# Side-chain preferences of a minibinder for a FimD/PapC C-terminal domain

The target, from a FimD/PapC C-terminal domain-containing protein of Enterobacterales, had the sequence: MANYQVRSGSQLLLTLIHHGKPVPFGAIATLEENAAQVGSGIVGDNGRVYLSGMPPAGHVKIKWGNGANQQCTIRYQAPSDTPGQLVQADAVCL

The starting design was a 63-residue minibinder: HNPDAGKTPFEIVLSFFQADYRRAVRLKKLGTKKGIRIYKAMARMFRLNFPKEFEEFDKKMNQ

Folding the sequences together gives this model.
Amino acid sequence: MANYQVRSGSQLLLTLIHHGKPVPFGAIATLEENAAQVGSGIVGDNGRVYLSGMPPAGHVKIKWGNGANQQCTIRYQAPSDTPGQLVQADAVCL
Amino acid sequence: HNPDAGKTPFEIVLSFFQADYRRAVRLKKLGTKKGIRIYKAMARMFRLNFPKEFEEFDKKMNQ
């Protein structure tokens, strides 16, 4: 008995910029507010990542190595009027 | 209607990540730990969000 559940929350297609450059291909995005989640997305070319099931606000850790300069965090806050829509935006990852 | 105007969320996401997924499949086939990790993360992203569409897409990409 297997059912695919509709994921609730926002869908994001983000372009991630860290220190003025795209986050590298292969970086792993993890929603920090979901402690059970290990790697909720992966960064493709040009800093692009797809995330779904996002809460109205939260933090996403982006990591591509163990050094302090190989990770960063974005703060996400959903638009208040249309939950569940695909949001496309740039995000500065600090 | 115009395909550009009527794209599903899967089609939009695929338009951004198809080449990246092909690259991830190649990295997995090389057998490196990093390559396998990248492939698994990208396949997981598609499988969680688009399970039916991904099943067909994954078959095509692994030919």

The site lay across the target's strands, where L13, I42, Y50 and L86 offered nonpolar surface alongside G41, G44 and the charged D45 and R48, and extended to F25 in a loop. The binder met it with helices 1 and 2. All structures and outcomes were computed, not measured, with each substitution's effect inferred from the predicted interface. Each mutant was made from, and compared with, the best design so far, called the incumbent.

## The central surface, from F25 to Y50

The first mutant, I38L/L48W, altered binder helix 2, where I38 rested on target F25, G26 and I42 and L48 had no consistent partner. It was a poorer predicted binder. No reliable placement on the target emerged, and neither substitution could be blamed separately.

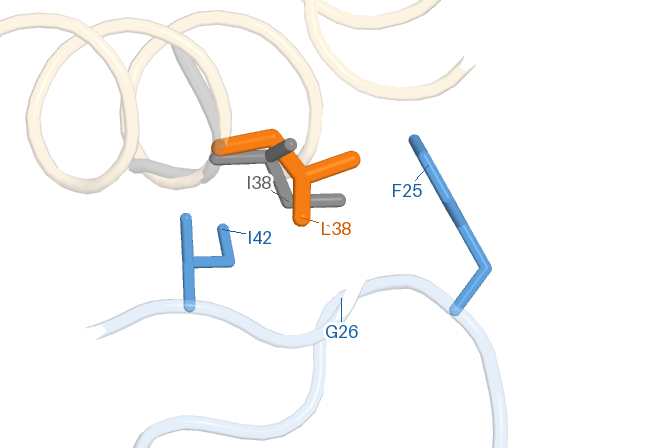
I38L is overlaid on the earlier pose near target F25, G26 and I42, with the old side chain gray, the new one orange and target residues blue. Throughout, dashed lines are the polar contacts of just the one model drawn; a bond that most other predictions lack is treated as absent in the text.

M42W replaced a helix 2 methionine that lay against target F25 and I42. The substitution was predicted to stabilize the complex and was carried forward. Tryptophan kept both partners and reached target V43 and G44, although helix 1 lost some contacts. Its broad ring probably suited the backbone left exposed at the glycine.

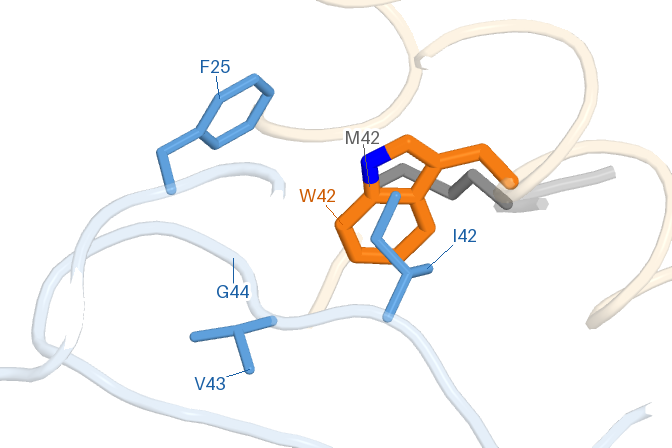
M42W is shown with target F25, I42, V43 and G44.

Binder R44, on the same helix, only grazed target Q37. R44Q left the prediction essentially unchanged and was not kept. Glutamine found no lasting contact, suggesting that this position contributed little.

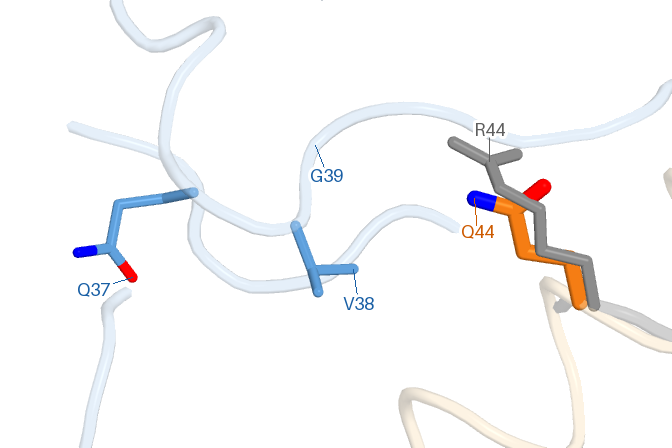
R44Q is shown near target Q37, V38 and G39.

F17Y added a hydroxyl to a helix 1 ring seated among target L13, R48, V49 and Y50. The mutant came out far behind in the prediction. Its position on the target was uncertain, but burying a polar group without a hydrogen-bond partner was a plausible cause.

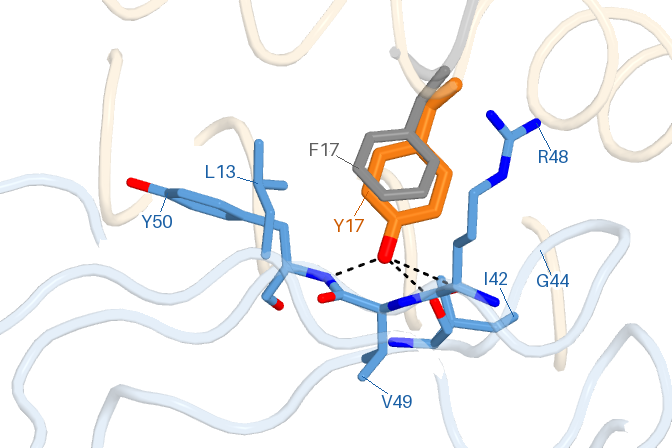
F17Y is shown with target L13, R48, V49 and Y50.

A41Y enlarged a helix 2 alanine that sat against target I42, and was predicted to destabilize the complex severely. Tyrosine touched target G41 and I42 and hydrogen-bonded to the I42 backbone, but binder W42 lost target F25 and G44. The added bulk apparently made its contacts at its neighbour's expense.

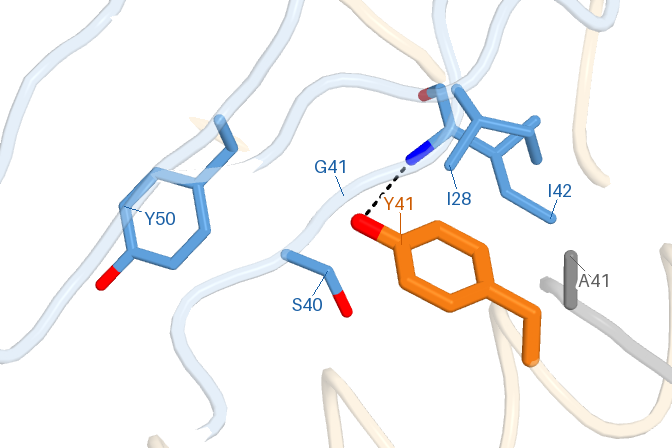
A41Y is shown with target I28, S40, G41, I42 and Y50.

V13F/R44K changed a helix 1 valine touching target Y50 and the arginine near target Q37. The pair came out behind in the prediction. Binder F13 still met Y50 and K44 had no persistent partner, while binder M45 gained target I42 and binder F50 lost Y50. Crowding around Y50 was possible, though neither substitution was tested alone.

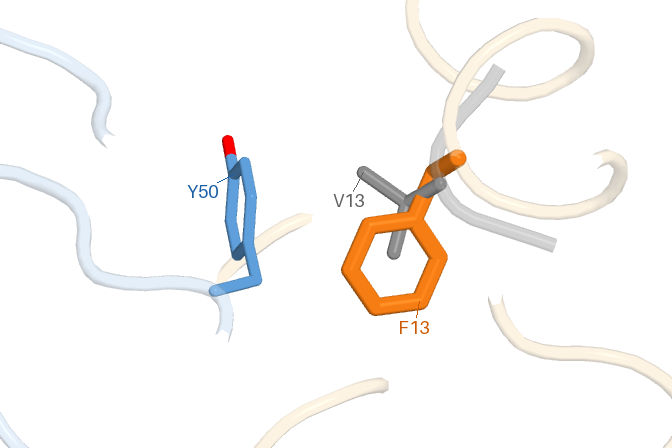
V13F is shown beside target Y50.

A41S placed a hydroxyl on the alanine facing target I42. The mutant drew level with the incumbent in the prediction, and alanine stayed. Serine preserved the contact, suggesting that size mattered more here than modest polarity.

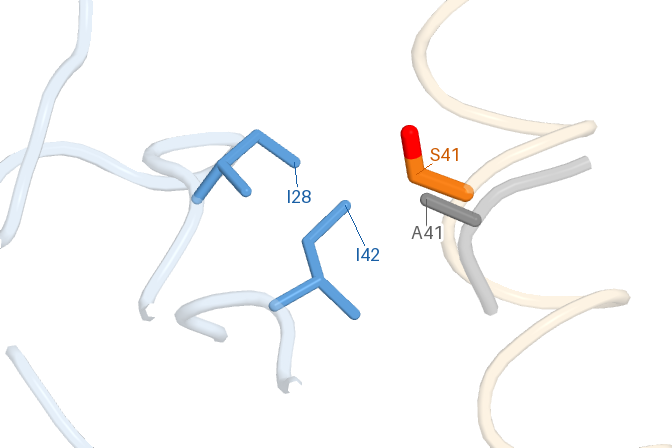
A41S is shown with target I28 and I42.

## Helix 2 and the strand at G41 and I42

M45Y replaced a helix 2 methionine that only brushed target I42 and Y50. This was a better predicted binder and became the incumbent. Tyrosine lay over target G41 and I42, probably covering that flat stretch better than a flexible chain could. The binder shifted, bringing its F16, R23 and A24 against target Y50, D45 and F25, respectively, while giving up some other contacts.

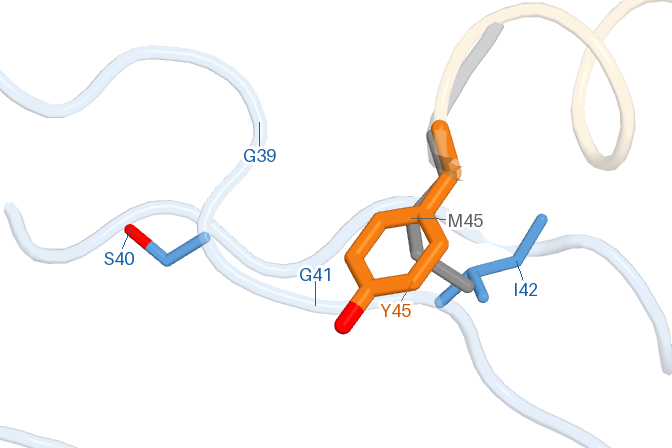
M45Y is shown with target G39 through I42, the old binder overlaid on the new pose.

Farther along helix 2, N49 had no regular target contact in the new incumbent. N49H was predicted to destabilize the complex. Histidine hydrogen-bonded to the backbone of target G39 and binder F16 reached target L86, gains that did not explain the result.

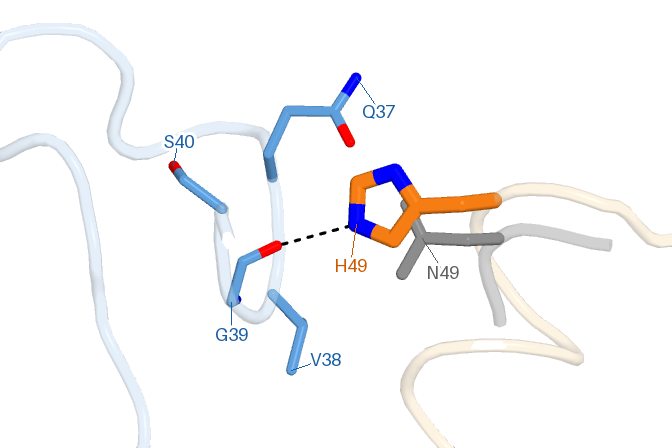
N49H is shown near target Q37 through S40.

A41E introduced a charge at an alanine that now lightly touched target G26, I28 and I42. The result was a poorer predicted binder. Glutamate settled against I28 and the pose moved. As with tyrosine, size was a likely problem, here compounded by a carboxylate in nonpolar surroundings.

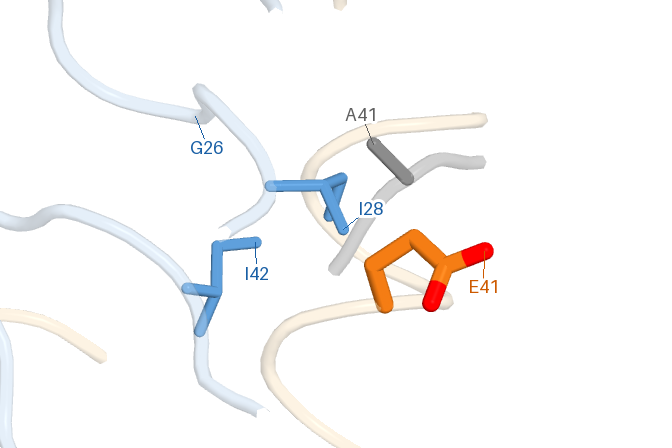
A41E is shown with target G26, I28 and I42.

## The F25 loop and the adjoining strand

Binder L27, in helix 1, leaned on target F25. With L27W, the design fell far behind in the prediction. Tryptophan still touched F25, while binder F17 regained target L13 and binder F16 lost target Y50. The larger ring may have disturbed the helix's seating, but these changes hardly accounted for so large a loss.

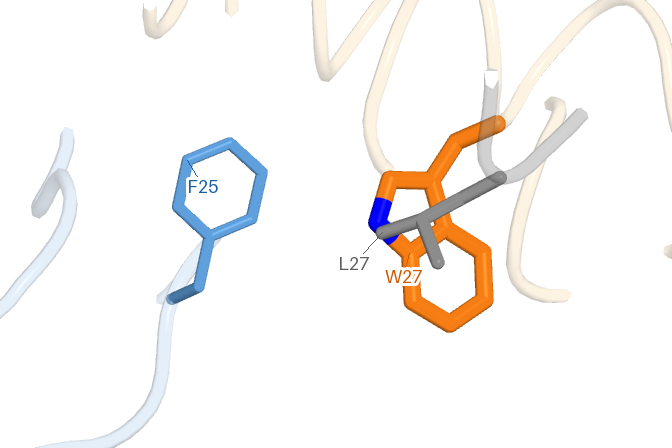
L27W is shown beside target F25.

Y45Q removed the binder ring covering target G41 and I42 and gave a much poorer predicted binder. Glutamine kept both contacts and hydrogen-bonded to target S40, yet the binder moved and lost the helix 1 contacts acquired with M45Y. A hydrogen bond seemed no substitute for nonpolar bulk.

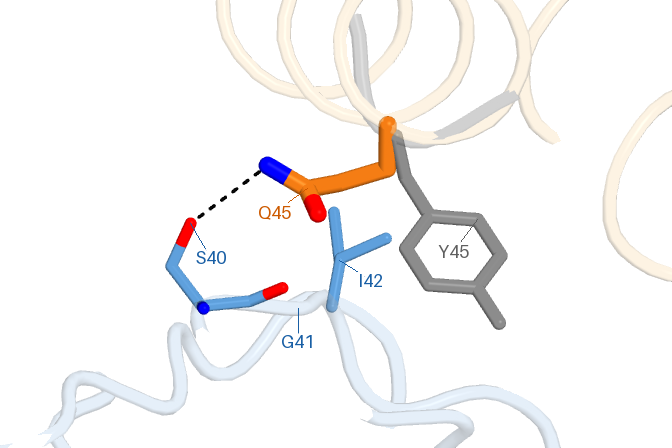
Y45Q is shown with target S40, G41 and I42, the old binder overlaid on the new pose.

A24I put a branched side chain where a helix 1 alanine met target F25. It was predicted to destabilize the complex strongly. The F25 contact survived, but the binder shifted: its P9, I12 and V13 reached target L86, its F17 left target R48 and V49, and its R23 no longer lay against target D45. There was probably too little room for isoleucine.

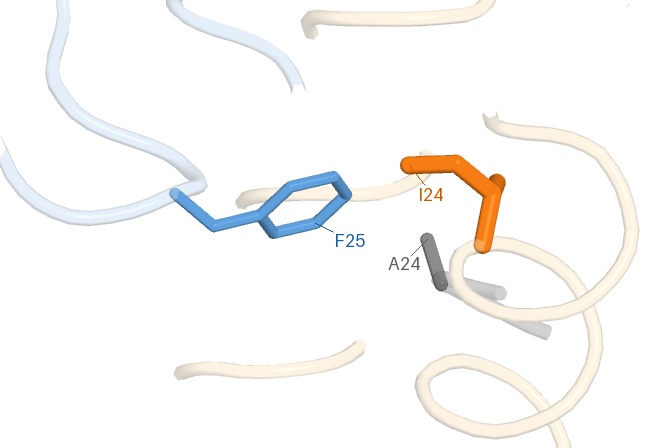
A24I is shown beside target F25.

D20N neutralized a helix 1 aspartate that touched target F25 and hydrogen-bonded to the backbone of target D45, close to that residue's negative charge. The mutant came out ahead in the prediction and was adopted. Asparagine kept both interactions and added target G44, most likely helping by relieving charge repulsion. The pose also adjusted, with binder P9 and V13 meeting target L86 and binder F16 replacing F17 against target R48.

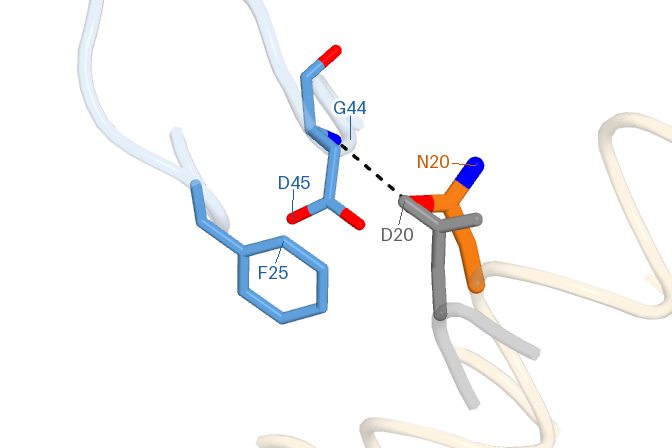
D20N is shown with target F25, G44 and D45.

## The aromatic contacts and the periphery

F16M/Y45I exchanged two binder rings. F16, in helix 1, contacted target L13, R48, V49 and Y50, while Y45 covered target G41 and I42 and now hydrogen-bonded to the Y50 backbone. Predicted binding was about the same, and the incumbent remained. Methionine retained only L13, whereas isoleucine kept G41 and I42 without the hydrogen bond. An aliphatic residue might therefore suffice at position 45, although the two effects could have offset each other.

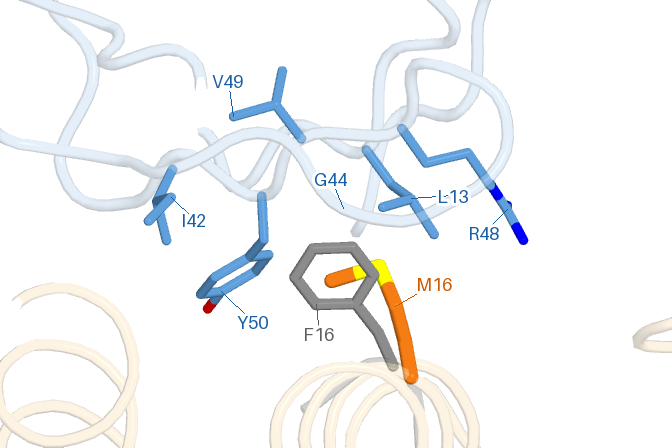
F16M is shown with target L13, R48, V49 and Y50.

W42M/Y45D replaced the binder tryptophan spanning target F25 and I42 through G44, together with the tyrosine over G41 and I42. The pair was predicted to destabilize the complex greatly. In a shifted pose, methionine touched only G41 and I42, while aspartate formed a salt bridge with target R7 and a hydrogen bond with target S52. These polar gains apparently could not repay the lost aromatic packing, though each substitution's share was unknown.

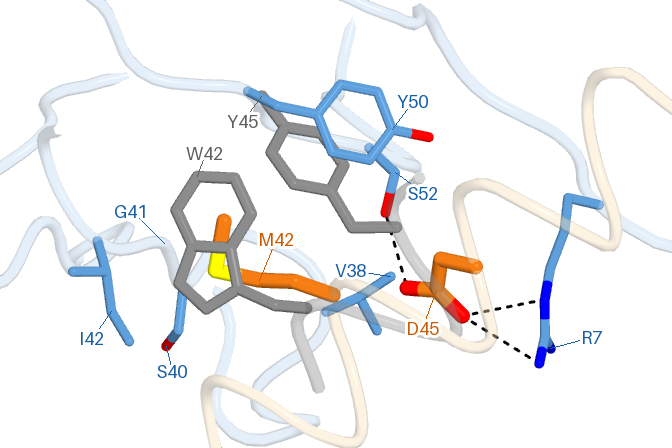
W42M/Y45D is shown with target R7, G41, I42 and S52, the old binder overlaid on the new pose.

F50L/K60E altered a binder loop residue and a helix 3 residue, neither in sustained contact with the target. The mutant was a better predicted binder and replaced the incumbent. Neither new side chain engaged the target, but binder N49 gained a hydrogen bond to target S52, while binder R23 and I38 lost packing against target D45 and F25, respectively. The contacts gave no clear explanation, and either substitution might have acted through the binder's own fold.

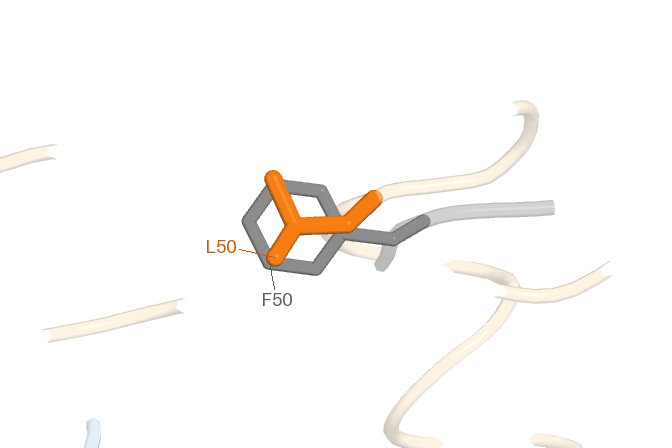
F50L is shown with no target residue near enough to draw.

## The interface as a whole

The best design, D20N/M42W/M45Y/F50L/K60E, came out far ahead of the start in the prediction, with a confidently modelled interface. Its sequence was: HNPDAGKTPFEIVLSFFQANYRRAVRLKKLGTKKGIRIYKAWARYFRLNLPKEFEEFDKEMNQ

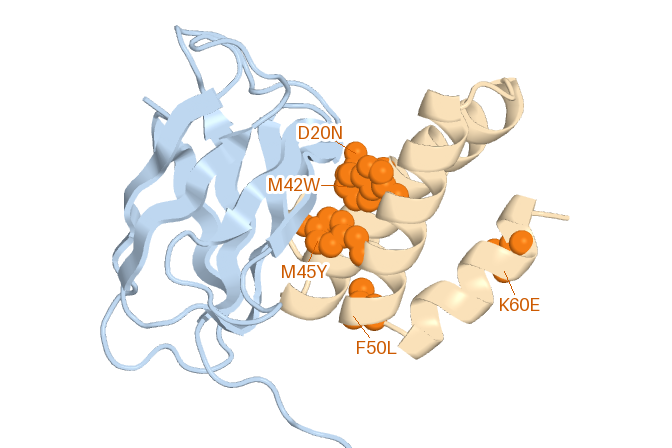
The final complex is shown with the target pale blue, the binder pale orange and the substituted side chains as orange spheres.

On binder helix 2, the predictions favored broad, largely nonpolar side chains: tryptophan at 42 over target F25 and I42 through G44, and tyrosine, or possibly isoleucine, at 45 over G41 and I42. Asparagine at 49, which ended up hydrogen-bonded to target S52, was preferred to histidine. On helix 1, they favored phenylalanine at 17 against target Y50 and a neutral amide at 20 beside target D45. Binder P9, I12, V13 and F16 completed the modelled nonpolar face across target L13, Y50 and L86, flanked by salt bridges from binder D4 to target R48 and from binder R23 to target D45.

The predictions also favored small residues at binder positions 24 and 41. They disfavored tyrosine at 17, a negative charge at 20, tryptophan at 27 and strongly polar residues at 45. New hydrogen bonds were no guarantee of better predicted binding, particularly when they came at the expense of aromatic packing.